# Fitting a nanobody to the helices and loop of SdhE

How does one binder cover both greasy helices and a polar loop? That is the problem posed by this site on SdhE, an FAD assembly factor from Pseudomonadota. The target's helices present hydrocarbon side chains, including I27, L82, L83, I85 and V86, which call for a close fit that excludes water. Its loop, from S63 to I70, offers polar groups that need hydrogen-bond partners if they lose that water.

Every structure and outcome here comes from a model's prediction, with nothing measured in a lab.

Target sequence: MIKKMDAYRKKIIFRSNHRGIKEMDLILGNYAKNNVERMNDKELKMFDDLIDIPDPELFEWFSNRGTQDIPSKFKDLVNDILLKIVK

Starting nanobody: QVQLVESGGGLVQAGGSLRLSCAASGFTFGPLVMAWYRQAPGKEREWVAAIIVYNDFTKYADSVKGRFTISRDNAKNTVYLQMNSLKPEDTAVYYCYVFSLGDYWGQGTQVTVSA

Predicted complex (target, then binder):
């Protein structure tokens, strides 16, 4: 039996998959489904903070139109999200 | 209509080099990640290299590190794979891949490395 995932992680996965913008739903939702269960507490908090950012701002970060505005604390996470699309 | 057009494949002797190109066009959102995959006969398709469009960050499969280089030309929406020190085990069909709100695949280009 697969171990039941805690409520905090389930909430994060749900929020990642129920965005106001389809592009964010696709990018963040797939990443969360595949990665949130294995995140340690620090990684999980960072991801939680990322998904709290409004979709219009996140969309600008992930599009080619506004990438210079990514806060430094999120740059490694954004890189991992994009790399995990292909791996 | 999205199009991915690979070129640069062929037959080369072990130790040789090839440069693959993939010209990408027709995207409404623009590419976010560009990558190369390969598939040898009877094997599953495997990831080879990726480049993140927004910052040109690159990542490689362990089997090709130090021998292959992924790069891109932003003005032409073209991704390249420079393959050096080729080995017979690099023989495969190489596929261009682009993520842009969905998965897009090229038709593939054959690379054959003879002993």
């Amino acid at each position: 039996m697969i171990k039941k995932m805690d409520a905090y992680r389930k909430k994060i996965i749900f929020r990642s998959n129920h965005r106001g913008i389809k592009e964010m739903d696709l990018i963040l939702g797939n990443y969360a489904k595949n990665n949130v269960e294995r995140m340690n507490d620090k990684e999980l908090k960072m991801f939680d903070d990322l998904i709290d950012i409004p979709d219009p701002e996140l969309f600008e970060w992930f599009s080619n139109r506004g990438t210079q505005d990514i806060p430094s604390k999120f740059k490694d996470l954004v890189n991992d999200i994009l790399l995990k699309i292909v791996k | 209509q999205v199009q991915l057009v690979e070129s640069g494949g062929g037959l080369v002797q072990a130790g040789g080099s090839l440069r693959l190109s993939c010209a990408a066009s027709g995207f409404t959102f623009g590419p976010l990640v560009m990558a190369w995959y390969r598939q040898a006969p009877g094997k599953e398709r495997e990831w080879v290299a990726a480049i993140i469009v927004y910052n040109d960050f690159t990542k490689y499969a362990d089997s090709v590190k130090g021998r292959f280089t992924i790069s891109r030309d932003n003005a032409k929406n073209t991704v390249y794979l420079q393959m050096n020190s080729l080995k017979p085990e690099d023989t495969a069909v190489y596929y261009c891949y682009v993520f842009s709100l969905g998965d897009y695949w090229g038709q593939g280009t054959q690379v054959t490395v003879s002993a």

Numbering runs sequentially along each chain rather than by an antibody scheme. A script picks the swaps, which are always in the nanobody, and each variant is compared with the parent sequence, the best design so far.

## CDR3 and CDR2 at the helices and loop

For F99→M, the predicted binding verdict is unfavorable. In the parent, F99 of CDR3 lies against target I27 and I85; with methionine, the model cannot place the nanobody confidently. A flexible chain may be a poor substitute for a flat ring here.

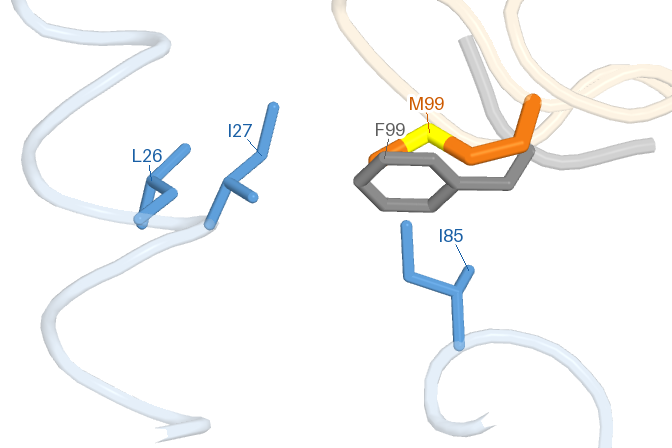
F99→M beside target L26, I27 and I85, with the old side chain in gray, the new one in orange and target residues in blue. Only one of the repeated predictions is pictured each time, with dashes for its possible hydrogen bonds; a bond that most other predictions lack is treated as absent in the text.

With Y54→R and F99→Y, predicted binding is enhanced. Y54 in CDR2 only skims the target, whereas R54 hydrogen-bonds to the backbone of target E60, W61 and Q68 and rests against W61, G66 and I70. Arginine's long reach and multiple donors suit backbone carbonyls. Y99 keeps target I85, while nanobody L101 takes over I27. The arginine looks influential, though neither swap is tested alone. Both carry forward.

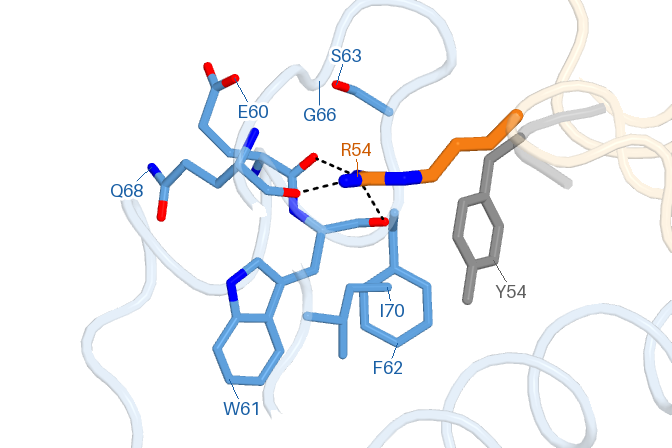
Y54→R among target E60, W61, G66, Q68 and I70.

## CDR1 and its neighbors

The variant with F29→L, L32→F and Y97→T is predicted to perform on par with the parent. F32 leaves target L82 for N64 and the F59 and S63 surface that F29 held, while L29's backbone hydrogen-bonds to N64. T97 nearly loses target V86, but framework Y37 settles against it and bonds to the backbone of target K87. Gains and losses seem to cancel, and the parent stays.

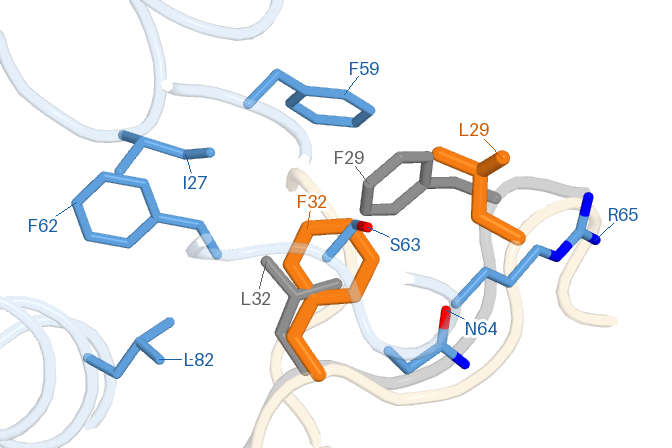
L32→F and F29→L near target F59, S63, N64 and L82.

Looking at P31→Y, the computed verdict is unfavorable. The backbone of P31 hydrogen-bonds to target N64, which Y31 merely grazes. A new bond from nanobody R54 to the backbone of target S63 apparently fails to compensate. In this version of CDR1, proline may help position the backbone.

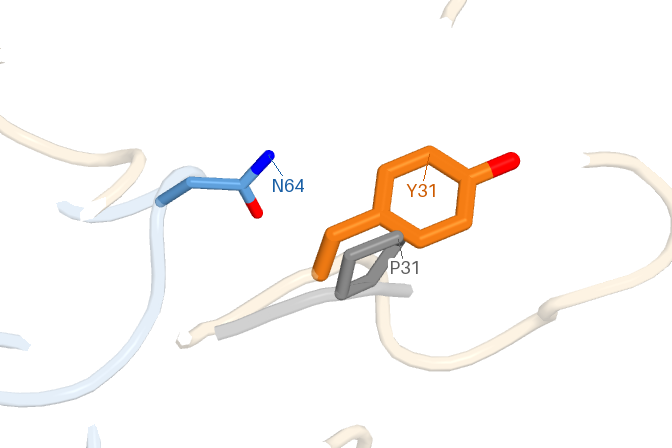
P31→Y next to target N64.

## Around target I85, V86 and N79

With Y99→L, predicted binding is sharply diminished. Y99 sits against target I85, but the leucine variant has no reliable pose. Methionine and leucine are both hydrophobic, so this position probably needs the shape of an aromatic ring as well.

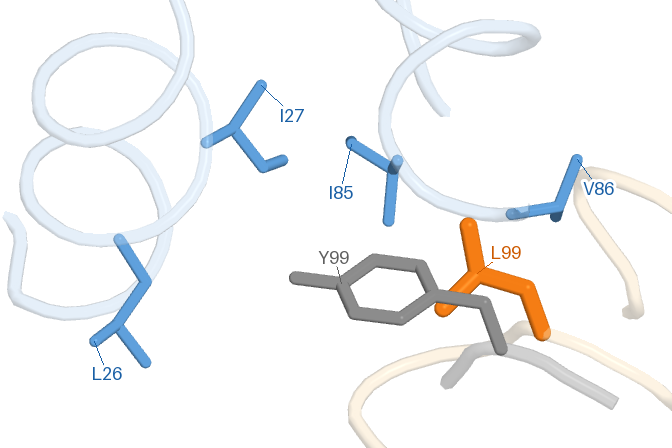
Y99→L near target L26, I27, I85 and V86.

Combining G30→P, A35→P and N55→R gives a variant expected to perform far worse than the parent. Originally G30 brushes target N64, A35 meets V86 and N55 hydrogen-bonds to N79; now the pose is uncertain. Proline could distort the strand at 35 or the loop at 30, and arginine could crowd N79, but these effects cannot be separated.

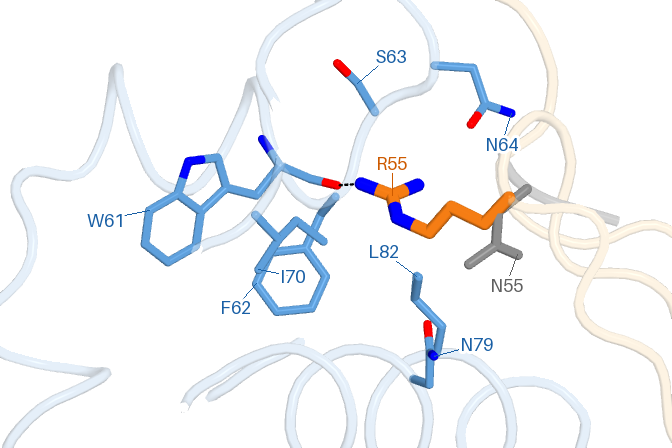
N55→R near target W61, N64, I70 and N79.

## CDR1 and CDR3 at target F59 and E23

For F29→W with G30→L, the predicted verdict is neutral. W29 retains target F59 and trades S63 for R65, while L30, like glycine, hardly reaches N64. The added bulk appears to find little to bury, and neither swap is kept.

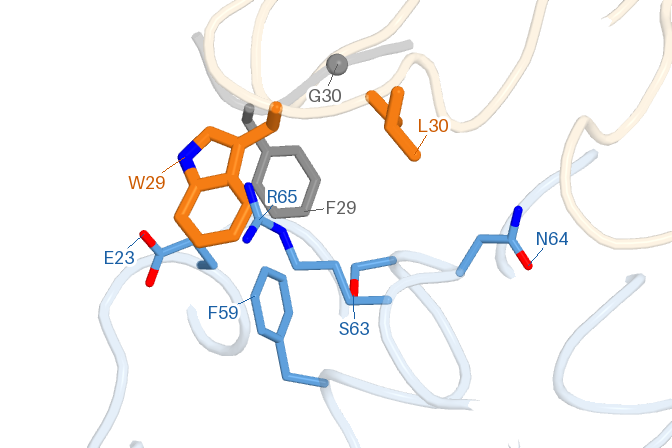
F29→W and G30→L beside target F59, S63, N64 and R65.

Pair F29→L with L101→V and modelled binding is diminished. L29 holds target F59 but loses S63. V101 holds target E23 but gives up I27, which nanobody Y99 picks up. The bond from P31's backbone to target N64 also disappears. Trimming both side chains may loosen the fit, though neither can be blamed individually.

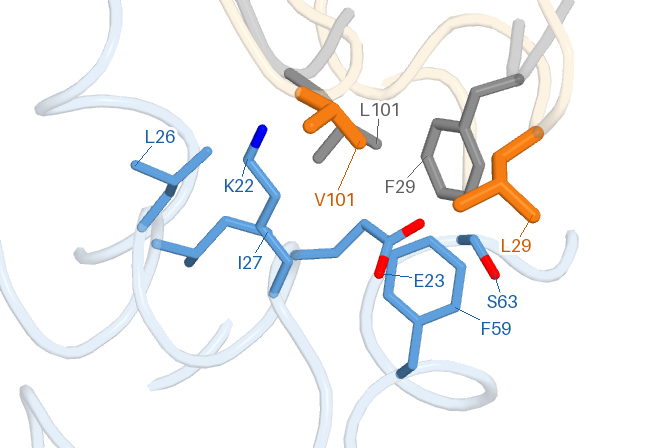
F29→L and L101→V with target E23, I27, F59 and S63.

## CDR2 between the N79 helix and the loop

The I52→M and Y97→L variant is predicted to perform worse than the parent. M52 meets the same target residues as isoleucine, N79, L82 and L83, and L97 still meets V86. Only nanobody F57's contact with L83 is lost, so the contacts explain little.

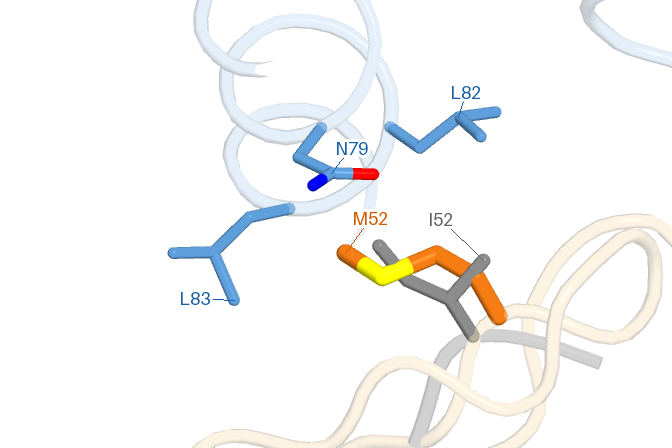
I52→M against target N79, L82 and L83.

Looking at F29→W, I52→Y and Y99→L together, the computed verdict is strongly unfavorable. The parent's contacts at these positions, with target F59 and S63, the N79 helix and I85, give way to an uncertain pose. Y99→L does that much alone, so we learn little about tyrosine at 52.

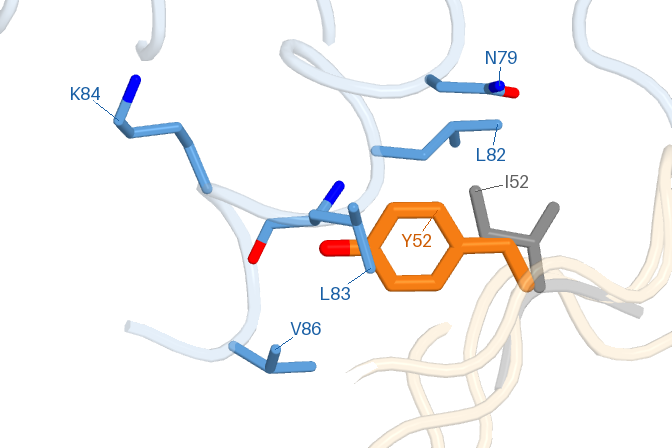
I52→Y near target N79, L82, L83 and V86, with the variant laid onto the parent's pose.

With R54→S and L101→G, predicted binding is diminished. Serine only brushes target N64 and R65, losing arginine's backbone bonds, and glycine leaves I27 and scarcely reaches E23. Nanobody Y99 gains a hydrogen bond to target E23, but CDR1 loses contacts with S63 and N64, and nanobody R72 approaches the like-charged target R65. Either truncation could contribute.

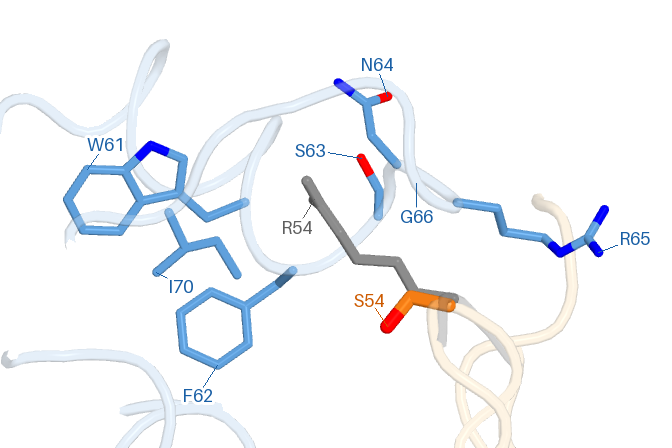
R54→S beside target W61, N64, R65, G66 and I70.

## Side chains facing target S63, L82 and L83

The G30→V variant performs on par with the parent in the prediction. Glycine skims target N64, and valine skims S63. Nanobody R54 gains contact with N64, while F29 loses target S63, P31 its bond to N64 and L101 its contact with I27. A hydrocarbon at 30 seems to offer this polar loop little, and glycine stays.

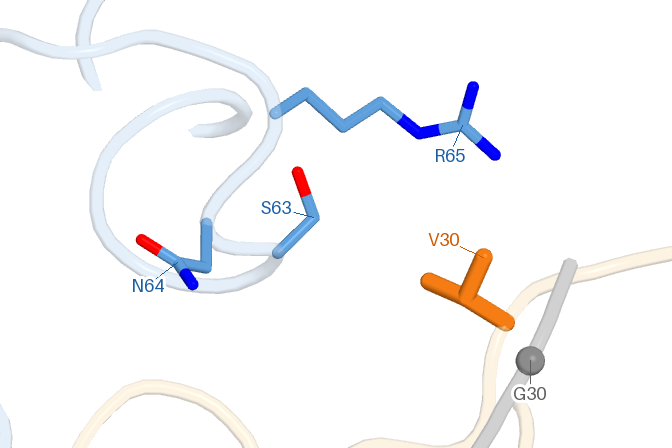
G30→V near target S63, N64 and R65.

For I52→K, the predicted verdict is strongly unfavorable. Isoleucine nestles among target N79, L82 and L83, whereas lysine leaves the model unsure of the pose. Burying a charge between leucines, without an acidic partner, is a likely cost.

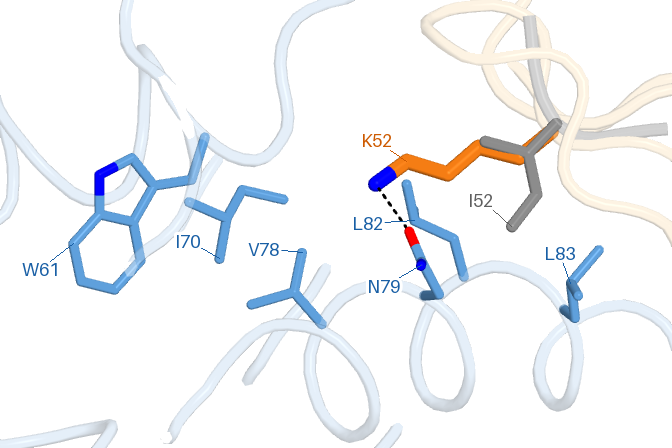
I52→K among target N79, L82 and L83.

With V33→A, computed binding is diminished. V33 in CDR1 touches both target L82 and V86, which alanine can hardly reach, and nanobody I52 loses target N79. Removing two methyl groups probably leaves a gap in the hydrophobic center.

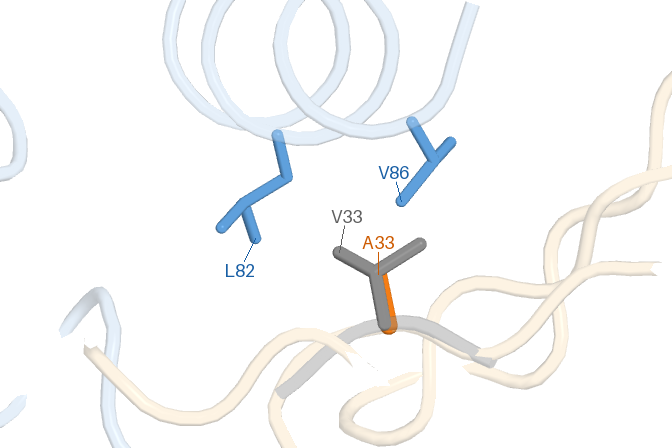
V33→A facing target L82 and V86.

The F57→V variant is predicted to perform better than the parent. The CDR2 phenylalanine leans on target N79 and L83, while valine makes only glancing contact; farther away, nanobody L101 gains target L26. Local contacts do not explain the improvement, although shedding the ring might let the nanobody seat differently. V57 carries forward.

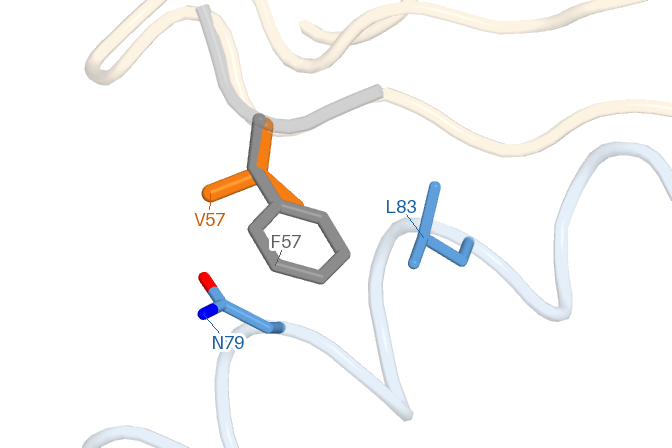
F57→V beside target N79 and L83.

## Along the polar loop and its flanks

Looking at G30→D, P31→Y and L32→P, the predicted verdict is favorable. Where glycine hardly made contact, D30 lies against target F59 and S63 and hydrogen-bonds to S63 and the backbone of N64. Aspartate's short, oxygen-rich side chain suits such donors. Y31 keeps proline's backbone bond to target N64 and also rests against that residue, while P32 retains leucine's contact with L82.

Elsewhere, nanobody V57 gains target N79 and Y99 regains I27, while F29 loses F59 and L101 loses L26 and I27. P31→Y was unfavorable alone in an earlier parent, so context seems to matter, perhaps because proline at 32 reshapes CDR1. No single swap can take the credit, and all three carry forward.

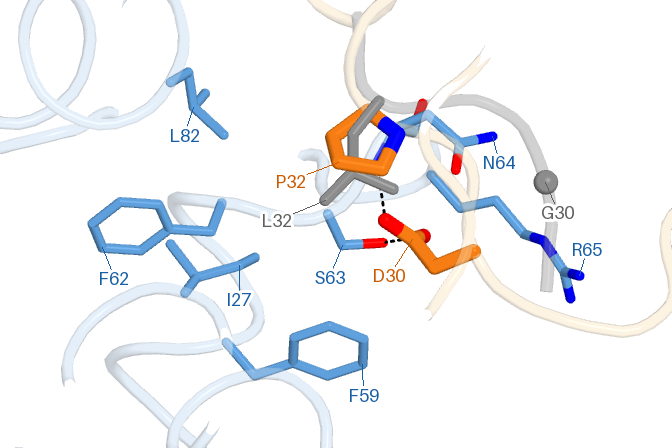
G30→D and L32→P near target F59, S63, N64 and L82.

With R54→H and N55→L, expected binding is greatly diminished. In the parent, R54 bonds to the backbone of target E60, W61, G66 and Q68, and N55 bonds to N79; the variant has no dependable pose. Histidine lacks arginine's reach and leucine's side chain cannot hydrogen-bond, so either could be responsible.

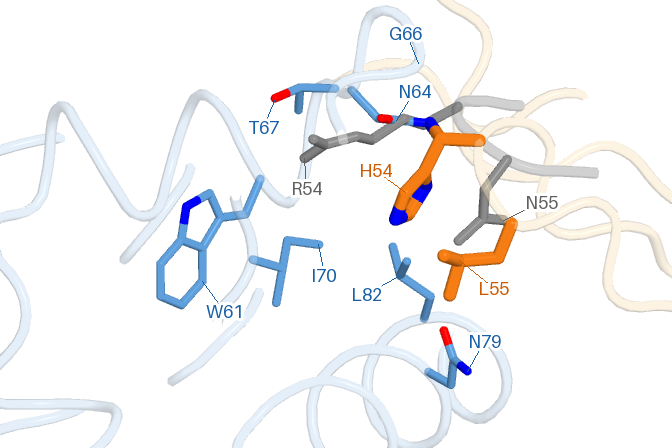
R54→H and N55→L near target W61, G66, I70 and N79.

The Y31→Q and N55→T variant is predicted to perform worse than the parent. Q31 keeps the backbone bond to target N64 but loses the ring's contact, and T55 no longer bonds to N79. Nanobody R54 slips off target W61 and I70, and L101 off K22. A new salt bridge between nanobody D30 and target R65 apparently cannot offset those losses.

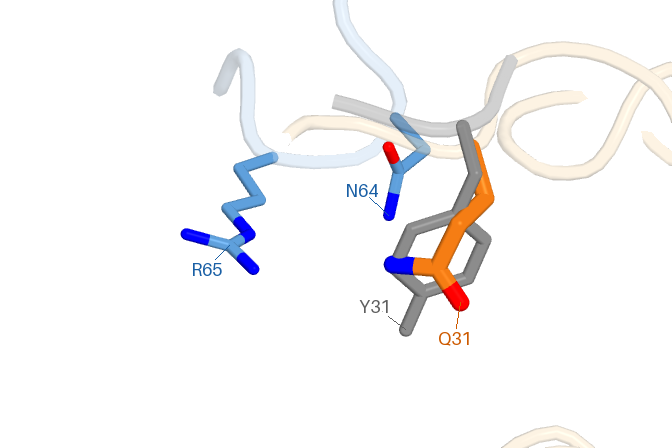
Y31→Q beside target N64 and R65.

For D30→T, A35→V and L101→Y, the computed verdict is strongly unfavorable. T30 still touches target S63 but loses F59 and aspartate's hydrogen bonds. V35 meets target V86 as alanine did, Y101 keeps E23 but loses K22, and nanobody Y99 loses target I27. The missing loop bonds are a plausible cause, though crowding at 35 or 101 could contribute.

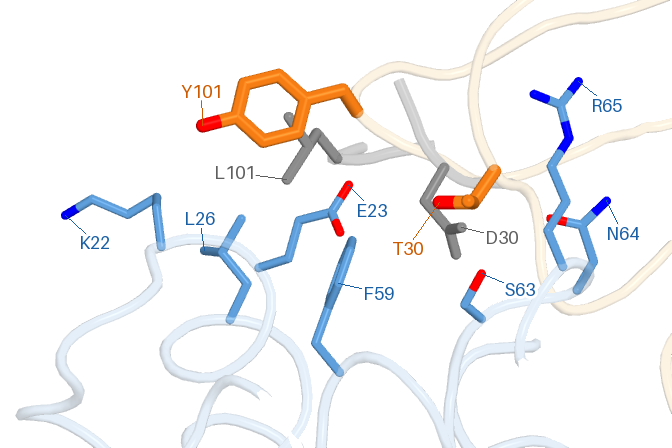
D30→T and L101→Y with target K22, E23, F59, S63 and N64.

## The assembled interface

The best design carries G30→D, P31→Y, L32→P, Y54→R, F57→V and F99→Y. It is predicted to bind far better than the starting nanobody, with a confidently modelled interface.

Final nanobody: QVQLVESGGGLVQAGGSLRLSCAASGFTFDYPVMAWYRQAPGKEREWVAAIIVRNDVTKYADSVKGRFTISRDNAKNTVYLQMNSLKPEDTAVYYCYVYSLGDYWGQGTQVTVSA

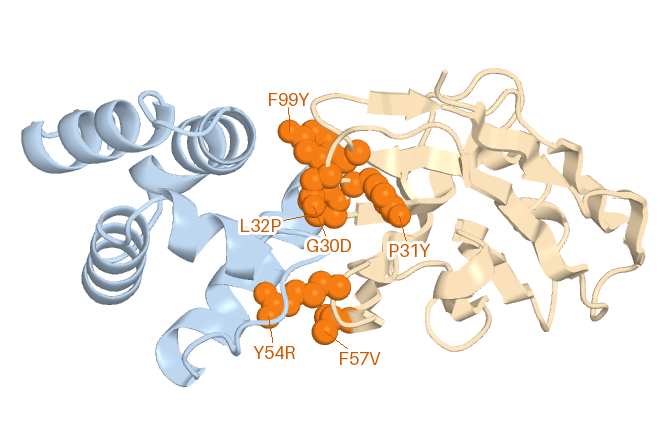
The final complex, with the target in pale blue, the nanobody in pale orange and the side chains that differ from the start as orange spheres.

## What SdhE wants from a binder

On the helices, the predictions favor snug hydrophobic side chains: nanobody V33 at target L82, I52 among N79, L82 and L83, and an aromatic ring at 99 against I27 and I85. Nanobody A35, W47 and Y97 surround target V86, while Y37 bonds to its backbone. Valine is preferred to phenylalanine at 57, and L101 covers target K22 and E23.

At the polar surfaces, they favor well-placed hydrogen bonds: nanobody R54 reaching the target backbone in and beside the loop, N55 paired with target N79, and D30 at target S63 and N64, accompanied by Y31 and P32. Support for these comes from combined swaps, so their individual worth is less certain.

The predictions argue against lysine at 52, alanine at 33, methionine or leucine at 99, and tyrosine at 31 without its accompanying CDR1 swaps. Extra hydrocarbon at 30 brings no predicted gain, which suggests that this loop rewards matching polarity more than bulk.